# Antibody Fv against lumazine synthase

The target is 6,7-dimethyl-8-ribityllumazine synthase from Akkermansiaceae.

Target sequence: MSSARITIVASRYNEQYTDALIENCIQELDIIMPGTRIEIVRVPGAYEVPVAVKRSIVLADKQPRVVIALGVIIKGSTDHADLIGASVTHSLQQIALDTLVPVIHEVILVNDEKQAFARCIGSALNRGREAARAATAMLELIEQPK

Starting Fv, numbered sequentially along each chain: VH: QVQLVQSGAEVKKPGSSVKVSCKASGYDVLLAFIHWVRQAPGQGLEWIGYIDALAGVTEYNQKFKDKATITADESTNTAYMELSSLRSEDTAVYYCARQVLQALYWGQGTLVTVSS VL: DIQMTQSPSTLSASVGDRVTITCSASSSVYSVHWYQQKPGKAPKLLIYTTDKLESGVPARFSGSGSGTEFTLTISSLQPDDFATYYCHQSRNGRSTFGQGTKVEVK

Computed backbone of the complex, before any changes:
């Protein structure tokens, strides 16, 4: 079994949900790829995630094979959440294209705490587990010659 | 204030069933996993299972899969555990617990005594 | 399922002692949680996610570890600390508990 290096970059804001995303992601990675080396980087909020992802790729002593970006944005009554979500999504895709390191984007935007629970904590629609599965699929892809 | 309050102690005969309730207050039973754990006299803690009420999903310790049934009722904000085919070995304190970040916050416990 | 083994099973100590309880998992776990239980009472959360102190728990309690080996430490034992302690893991949503460590008066 390969000892792959995965970096998780996760925001702190909405910590009860973001901590659960991390735990579910790690637990699923352990099921799919036991023994995977995981490094975790925490940042204040979703807006800070892209710079930490880029630093984790560009400035690391040993480059991660995949980065998983995790965060939770709960919409309020303003467009602020949508603007942050769009900025993060664009930046994360650009980092992946620039570095050729896959970046799994699960900085999620939800409308309320029921959606946050279902996506971060619940058993049926868990985005942390989906992030692990996507990371594994990308590892398999990039480990293949050609 | 966030609490789990369980139903009172039960004395049952072998072969019967019991349904223990666990009423949540201060939060919505749909927004937490509710676990059930037993503790036989003088013994340690033994996990029975949990319910994810929002998704309608249950998970059980294999030992209790044919013994325990865990349900929840949104309208009363209450979780339940039913034990069937009771035997003297089922005498224990039964706890419900609310999960937060995989850790547990416990109700006060319900003593179920099974005697002939 | 992952078996959790605590050591020691019983520990005799005096007020002021440093107390260390270990918990060994049969295979790697993400984290463990620690509970205190007094006779006739429900377990009470002390430490969650290996090393995070629950609100209202005195700072003399601390946790550490990773992989398969985890430790609960009481830096200076107080009279209120005589109780039974349990570790808990929940990998894959399947919880198991250590068998317990009783801390009693020397």
């Amino acid at each position: 079994m390969s000892s792959a290096r995965i970096t998780i970059v996760a925001s702190r804001y909405n910590e009860q949900y973001t901590d659960a995303l991390i735990e579910n992601c790690i637990q699923e990675l352990d099921i799919i790829m036991p023994g995977t080396r995981i490094e975790i980087v925490r940042v204040p909020g979703a807006y800070e995630v892209p710079v930490a992802v880029k630093r984790s790729i560009v400035l690391a002593d040993k480059q991660p094979r995949v980065v998983i970006a995790l965060g939770v944005i709960i919409k309020g009554s303003t467009d602020h959440a949508d603007l942050i979500g769009a900025s993060v999504t664009h930046s994360l895709q650009q980092i992946a294209l620039d570095t050729l390191v896959p970046v799994i984007h699960e900085v999620i935007l939800v409308n309320d705490e029921k959606q946050a629970f279902a996506r971060c904590i619940g058993s049926a629609l868990n985005r942390g587990r989906e992030a692990a599965r996507a990371a594994t699929a990308m590892l398999e892809l990039i480990e293949q010659p050609k | 204030q966030v609490q789990l309050v369980q139903s009172g102690a039960e004395v049952k005969k072998p072969g019967s069933s019991v349904k223990v309730s666990c009423k949540a207050s201060g939060y919505d039973v749909l927004l937490a996993f509710i676990h059930w754990v037993r503790q036989a006299p003088g013994q340690g803690l033994e996990w029975i299972g949990y319910i994810d009420a929002l998704a309608g999903v249950t998970e059980y310790n294999q030992k209790f899969k044919d013994k325990a049934t865990i349900t929840a009722d949104e309208s009363t904000n209450t979780a339940y555990m039913e034990l069937s085919s009771l035997r003297s070995e089922d005498t224990a304190v039964y706890y419900c617990a609310r999960q937060v970040l995989q850790a547990l916050y416990w109700g006060q416990g319900t003593l179920v005594t099974v005697s002939s | 399922d992952i078996q959790m083994t605590q050591s020691p099973s019983t520990l005799s100590a005096s007020v002021g002692d440093r107390v260390t309880i270990t918990c060994s998992a049969s295979s790697s776990v993400y984290s463990v949680h620690w509970y205190q239980q007094k006779p006739g009472k429900a377990p009470k959360l002390l430490i969650y996610t290996t090393d995070k102190l629950e609100s209202g728990v005195p700072a003399r309690f601390s946790g550490s570890g990773s992989g398969t080996e985890f430790t609960l430490t009481i830096s200076s034992l107080q009279p209120d600390d005589f109780a039974t302690y349990y570790c808990h893991q929940s990998r894959n949503g399947r919880s198991t508990f250590g068998q317990g460590t009783k801390v009693e008066v020397k």

All structures and binding changes here are computed, with the outcomes coming from a model's rating of the interface rather than from experiments.

## The heavy loops and light position 30

Design 1, heavy Leu31→Ile + Val57→Ala + Leu101→Met, is predicted to impair binding. Ile31 still lies against target Lys114 and Phe117, and position 57 still only grazes target Ser123. Met101 keeps target Asp19 but gives up Ala20, while the light chain loses packing on target Ile26 and Ile31. The starting Fv remains the working design.

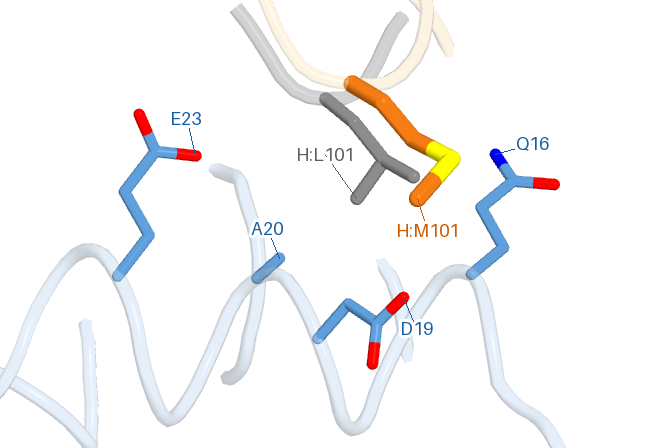
Heavy Leu101→Met near target Gln16, Asp19, Ala20 and Glu23, with the old side chain gray, the new one orange and target residues blue. In every panel, a dashed line is a polar contact in that particular model; the discussion ignores those that don't recur across predictions.

Design 2, heavy Asp52→Leu + light Tyr30→Asn, is far less likely to bind, by the model, which cannot place it reliably. Asp52 hydrogen-bonds to target Ser123, including its backbone, which a leucine side chain cannot do. Tyr30 covers target Glu23 and Ile26, where asparagine offers much less surface. Either swap could be responsible.

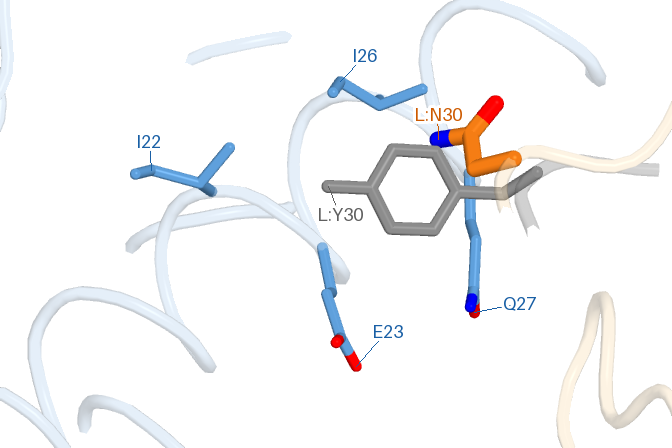
Light Tyr30→Asn, laid onto the earlier pose, with target Ile22, Glu23, Ile26 and Gln27.

Design 3, heavy Leu54→Thr + Val57→Tyr, gives a large predicted loss. Leu54 rests on the ring of target Phe117, whereas the shorter, more polar threonine makes no lasting contact. Tyr57 only brushes target Ser123, as valine did, so hydrophobic packing seems to be lost with nothing in return.

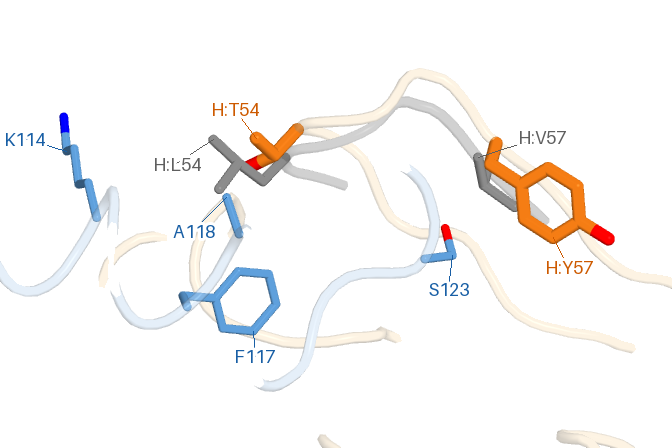
Heavy Leu54→Thr + Val57→Tyr with target Lys114, Phe117, Ala118 and Ser123.

In design 4, heavy Ala55→Leu, the modelled interface deteriorates sharply and no dependable pose emerges. Ala55 lightly touches the target loop at Ser123 and Ala124. There is probably no room for leucine so close to where heavy Asp52 binds.

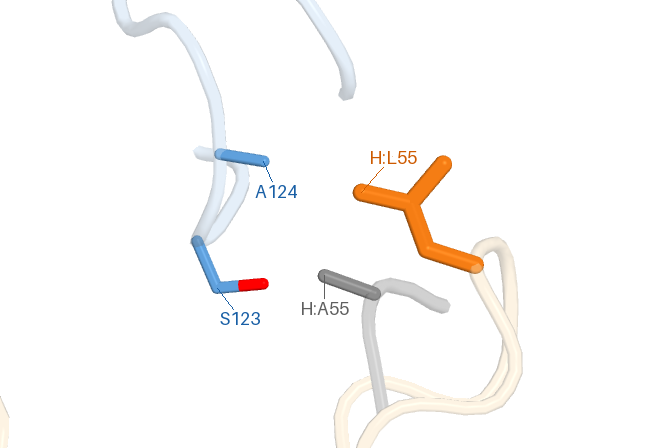
Heavy Ala55→Leu beside target Ser123 and Ala124.

Design 5, heavy Leu31→Arg + Phe33→Asp + light Asn92→Leu, is far inferior by the score, and its placement is uncertain. Leu31 sits against target Lys114 and Phe117, Phe33 against target Phe117, Ile121 and Gly122, and Asn92 against target Ile31. The heavy swaps bring charges to a largely nonpolar patch, with arginine near a lysine. That is a plausible cause, though no swap is isolated.

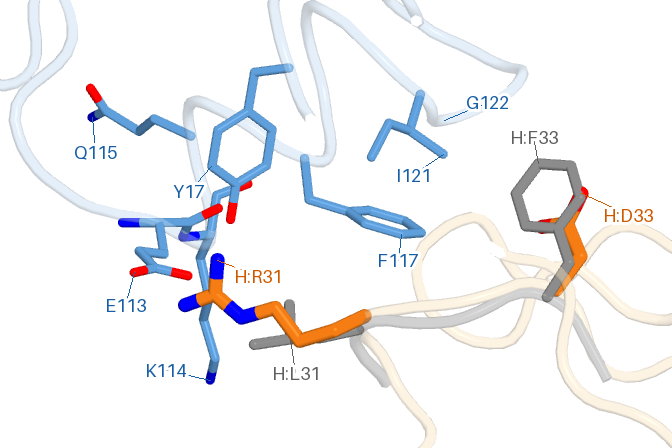
Heavy Leu31→Arg + Phe33→Asp, laid onto the earlier pose, with target residues including Lys114, Phe117, Ile121 and Gly122.

Design 6, light Tyr30→Trp, leaves predicted binding about level. The larger ring trades target Glu23 and Ile26 for Gln27 and Asp30, hydrogen-bonding to the latter. Either aromatic appears to suit this helix face, and the working design is still the starting Fv.

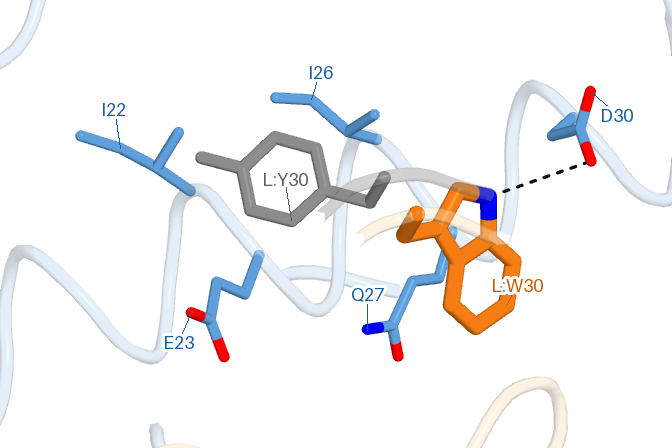
Light Tyr30→Trp with target Ile22, Glu23, Ile26, Gln27 and Asp30.

## Light positions 31 and 92

Design 7, heavy Ile34→Thr + light Ser31→Arg, is predicted to improve binding. Heavy 34 has no stable target contact before or after. Unlike serine, Arg31 just reaches target Glu23, putting a positive charge near an acidic helix face. Heavy Phe33 adds target Ser123, while light Asn92 leaves target Ile31. These small shifts do not clearly explain the gain. Both swaps enter the working design.

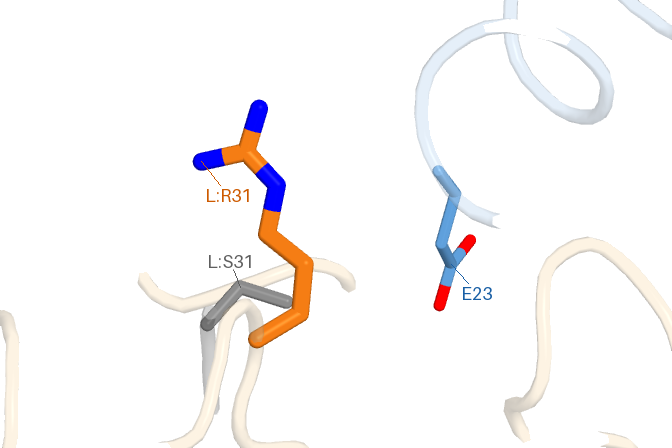
Light Ser31→Arg near target Glu23.

Design 8, light Asn92→Phe, brings a predicted gain. Asn92 touches and hydrogen-bonds to target Arg129, and makes a backbone hydrogen bond with target Gln27. Phenylalanine keeps the Gln27 bond and spreads over target Asn24, Gln27, Glu28, Ile31 and Arg129. The wider packing apparently outweighs the lost hydrogen bond to Arg129 and heavy Phe33's lost contact with target Ser123. Phe92 is carried forward.

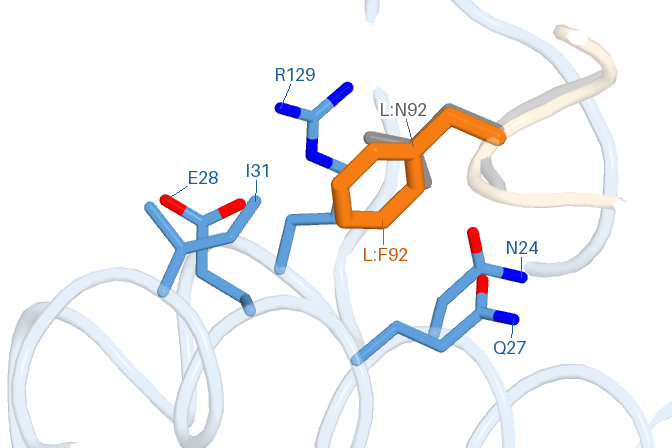
Light Asn92→Phe with target Asn24, Gln27, Glu28, Ile31 and Arg129.

Design 9, heavy Leu31→Pro + light Phe92→Tyr, is predicted to impair binding severely, and the model settles on no trustworthy pose. Proline may distort CDR-H1 where leucine meets target Lys114 and Phe117. Tyrosine's hydroxyl may also fit poorly in the Phe92 site, and the two effects cannot be separated.

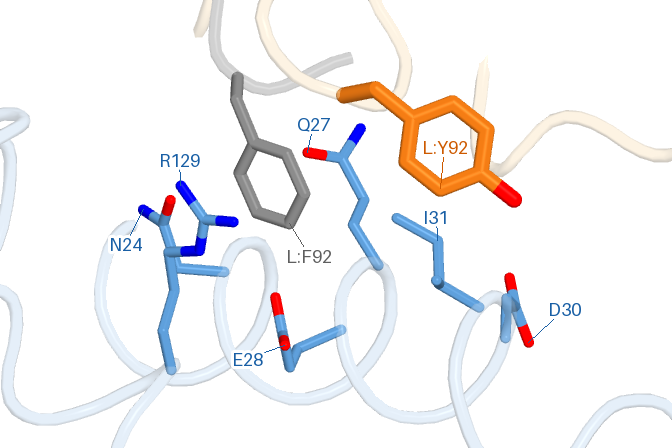
Light Phe92→Tyr, laid onto the earlier pose, with target Asn24, Gln27, Glu28, Asp30, Ile31 and Arg129.

## Around target Lys114 and Phe117

Design 10, heavy Leu31→Tyr, is much less likely to bind, by the model. Tyrosine still meets target Lys114 and Phe117, but contacts shift elsewhere. Heavy Leu54 exchanges target Lys114 for Ala118, light Arg91 loses target Ile31, and light Phe92 loses target Asn24. Heavy Val57 gains target Ser123, and light Arg31 pairs with target Glu23. The bulky ring may nudge the whole Fv into a poorer fit.

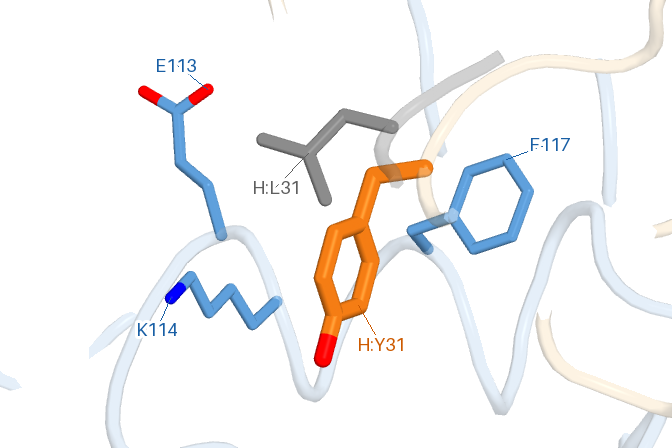
Heavy Leu31→Tyr with target Glu113, Lys114 and Phe117.

With design 11, heavy Leu30→Glu + Leu54→Tyr + Leu101→Met, the modelled interface deteriorates. Glu30 turns a glancing contact into a salt bridge with target Lys114. Tyr54 adds target Ala118 to Lys114 and Phe117, and Met101 extends from target Asp19 to Glu15 and Gln16. Light Arg31 also forms salt bridges with target Asp19 and Glu23, though light Arg91 leaves target Ile31. The contacts do not account for the loss, but exposed salt bridges often add little because they compete with water.

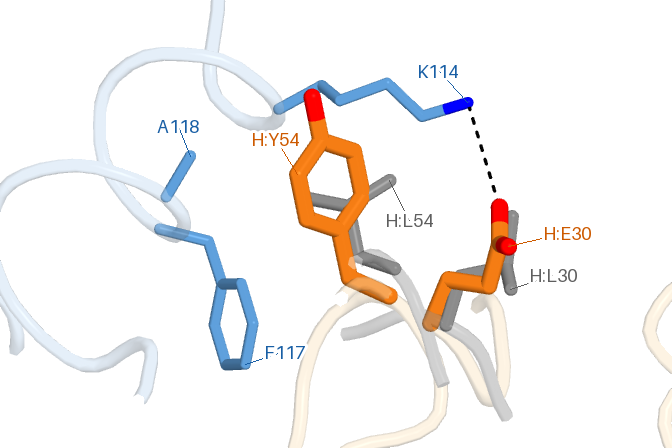
Heavy Leu54→Tyr + Leu30→Glu with target Lys114, Phe117 and Ala118.

## The CDR3 loops and heavy position 33

Design 12, light Phe92→Trp, is inferior by the score. Tryptophan covers the same target residues as phenylalanine, but the backbone hydrogen bond with target Gln27 disappears. The larger ring probably pushes the loop out of position.

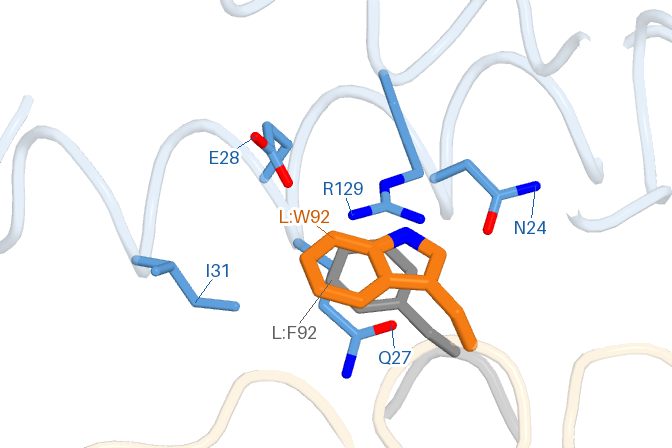
Light Phe92→Trp with target Asn24, Gln27, Glu28, Ile31 and Arg129.

Design 13, heavy Leu101→Thr + light Phe92→Leu, makes little predicted difference. Thr101 gives up packing on target Asp19 and only skims Gln16 and Glu23. Leu92 drops target Asn24 and Glu28 but keeps Gln27, Ile31, Arg129 and the backbone hydrogen bond. This suggests that position 92 need not be aromatic, although the swaps could offset each other. The working design remains design 8.

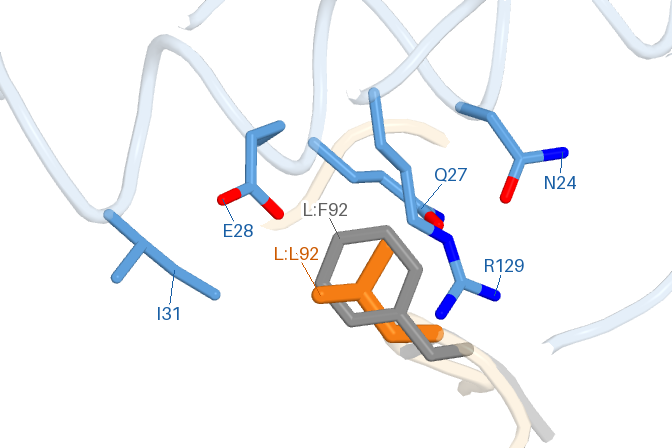
Light Phe92→Leu with target Asn24, Gln27, Glu28, Ile31 and Arg129.

Design 14, heavy Val29→Ile + Phe33→Ile + Gln102→Phe, is more likely to bind, by the model. Position 29 stays clear of the target, and Ile33 only grazes target Phe117 and Ile121, where phenylalanine packed. Phe102 widens glutamine's contact with target Glu23 to include Asn24 and Gln27. Nearby, heavy Leu101 gains target Ala20, light Tyr30 moves from target Glu23 to Asp30, and light Arg31 forms a salt bridge with Glu23. Better coverage of this helix is a likely explanation, but no single swap can take the credit. All three join the working design.

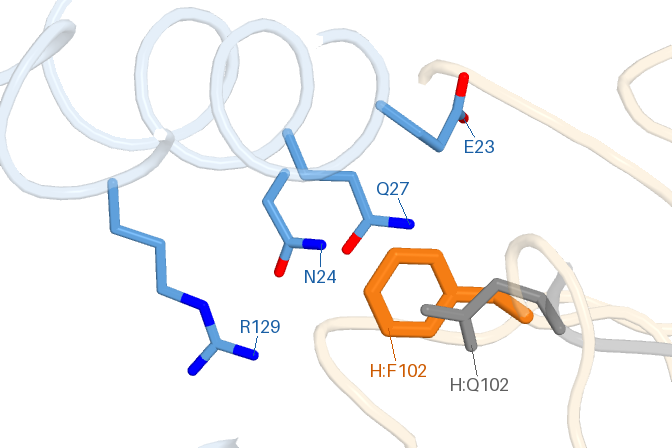
Heavy Gln102→Phe with target Glu23, Asn24, Gln27 and Arg129.

Design 15, heavy Ile33→Val, scores about the same. Valine still brushes target Phe117 and no longer reaches Ile121, a marginal contact that seems to matter little. Ile33 stays.

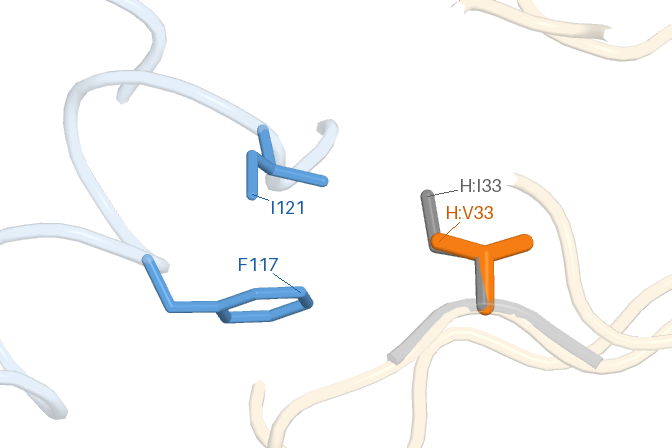
Heavy Ile33→Val with target Phe117 and Ile121.

## The whole interface

The best overall is design 14, a large predicted gain over the start with a confidently modelled interface. It carries heavy Val29→Ile + Phe33→Ile + Ile34→Thr + Gln102→Phe and light Ser31→Arg + Asn92→Phe.

Final Fv: VH: QVQLVQSGAEVKKPGSSVKVSCKASGYDILLAITHWVRQAPGQGLEWIGYIDALAGVTEYNQKFKDKATITADESTNTAYMELSSLRSEDTAVYYCARQVLFALYWGQGTLVTVSS VL: DIQMTQSPSTLSASVGDRVTITCSASSSVYRVHWYQQKPGKAPKLLIYTTDKLESGVPARFSGSGSGTEFTLTISSLQPDDFATYYCHQSRFGRSTFGQGTKVEVK

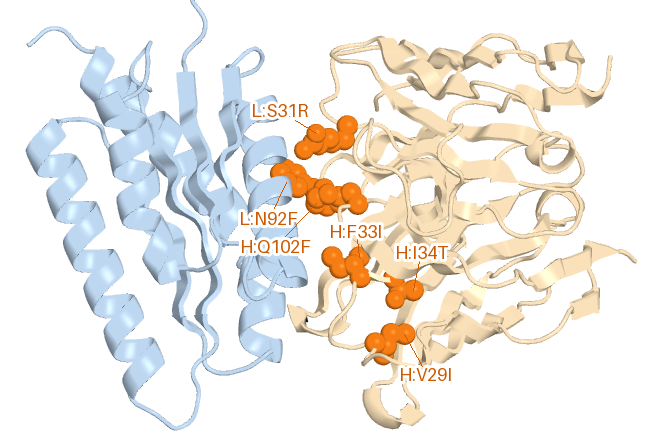
The final complex, with the target pale blue, the binder pale orange and side chains that differ from the start as orange spheres.

On the target helix from Asp19 to Ile31, the predictions favor broad packing, even over polar residues. Heavy Leu101 and Phe102 and an aromatic at light 30 supply it, while light Arg31 complements target Glu23 and light Arg91 lies against target Ile31. Light 92 does well with phenylalanine, or possibly leucine, filling the space by target Ile31 and Arg129. Backbone hydrogen bonds at light 90 and 92 hold target Gln27, and tryptophan at 92 appears too large.

Around target Lys114 and Phe117, the predictions favor leucine at heavy 31 and 54, while a modest nonpolar side chain suffices at heavy 33. At the target Ser123 loop, they favor keeping heavy Asp52 for its hydrogen bonds and heavy 55 small. The clearest swaps to avoid are tyrosine at heavy 31 and leucine at heavy 55. Charges at heavy 31 and 33, proline at heavy 31, methionine at heavy 101 and tyrosine at light 92 are also suspect, though each appears only in combination with other swaps.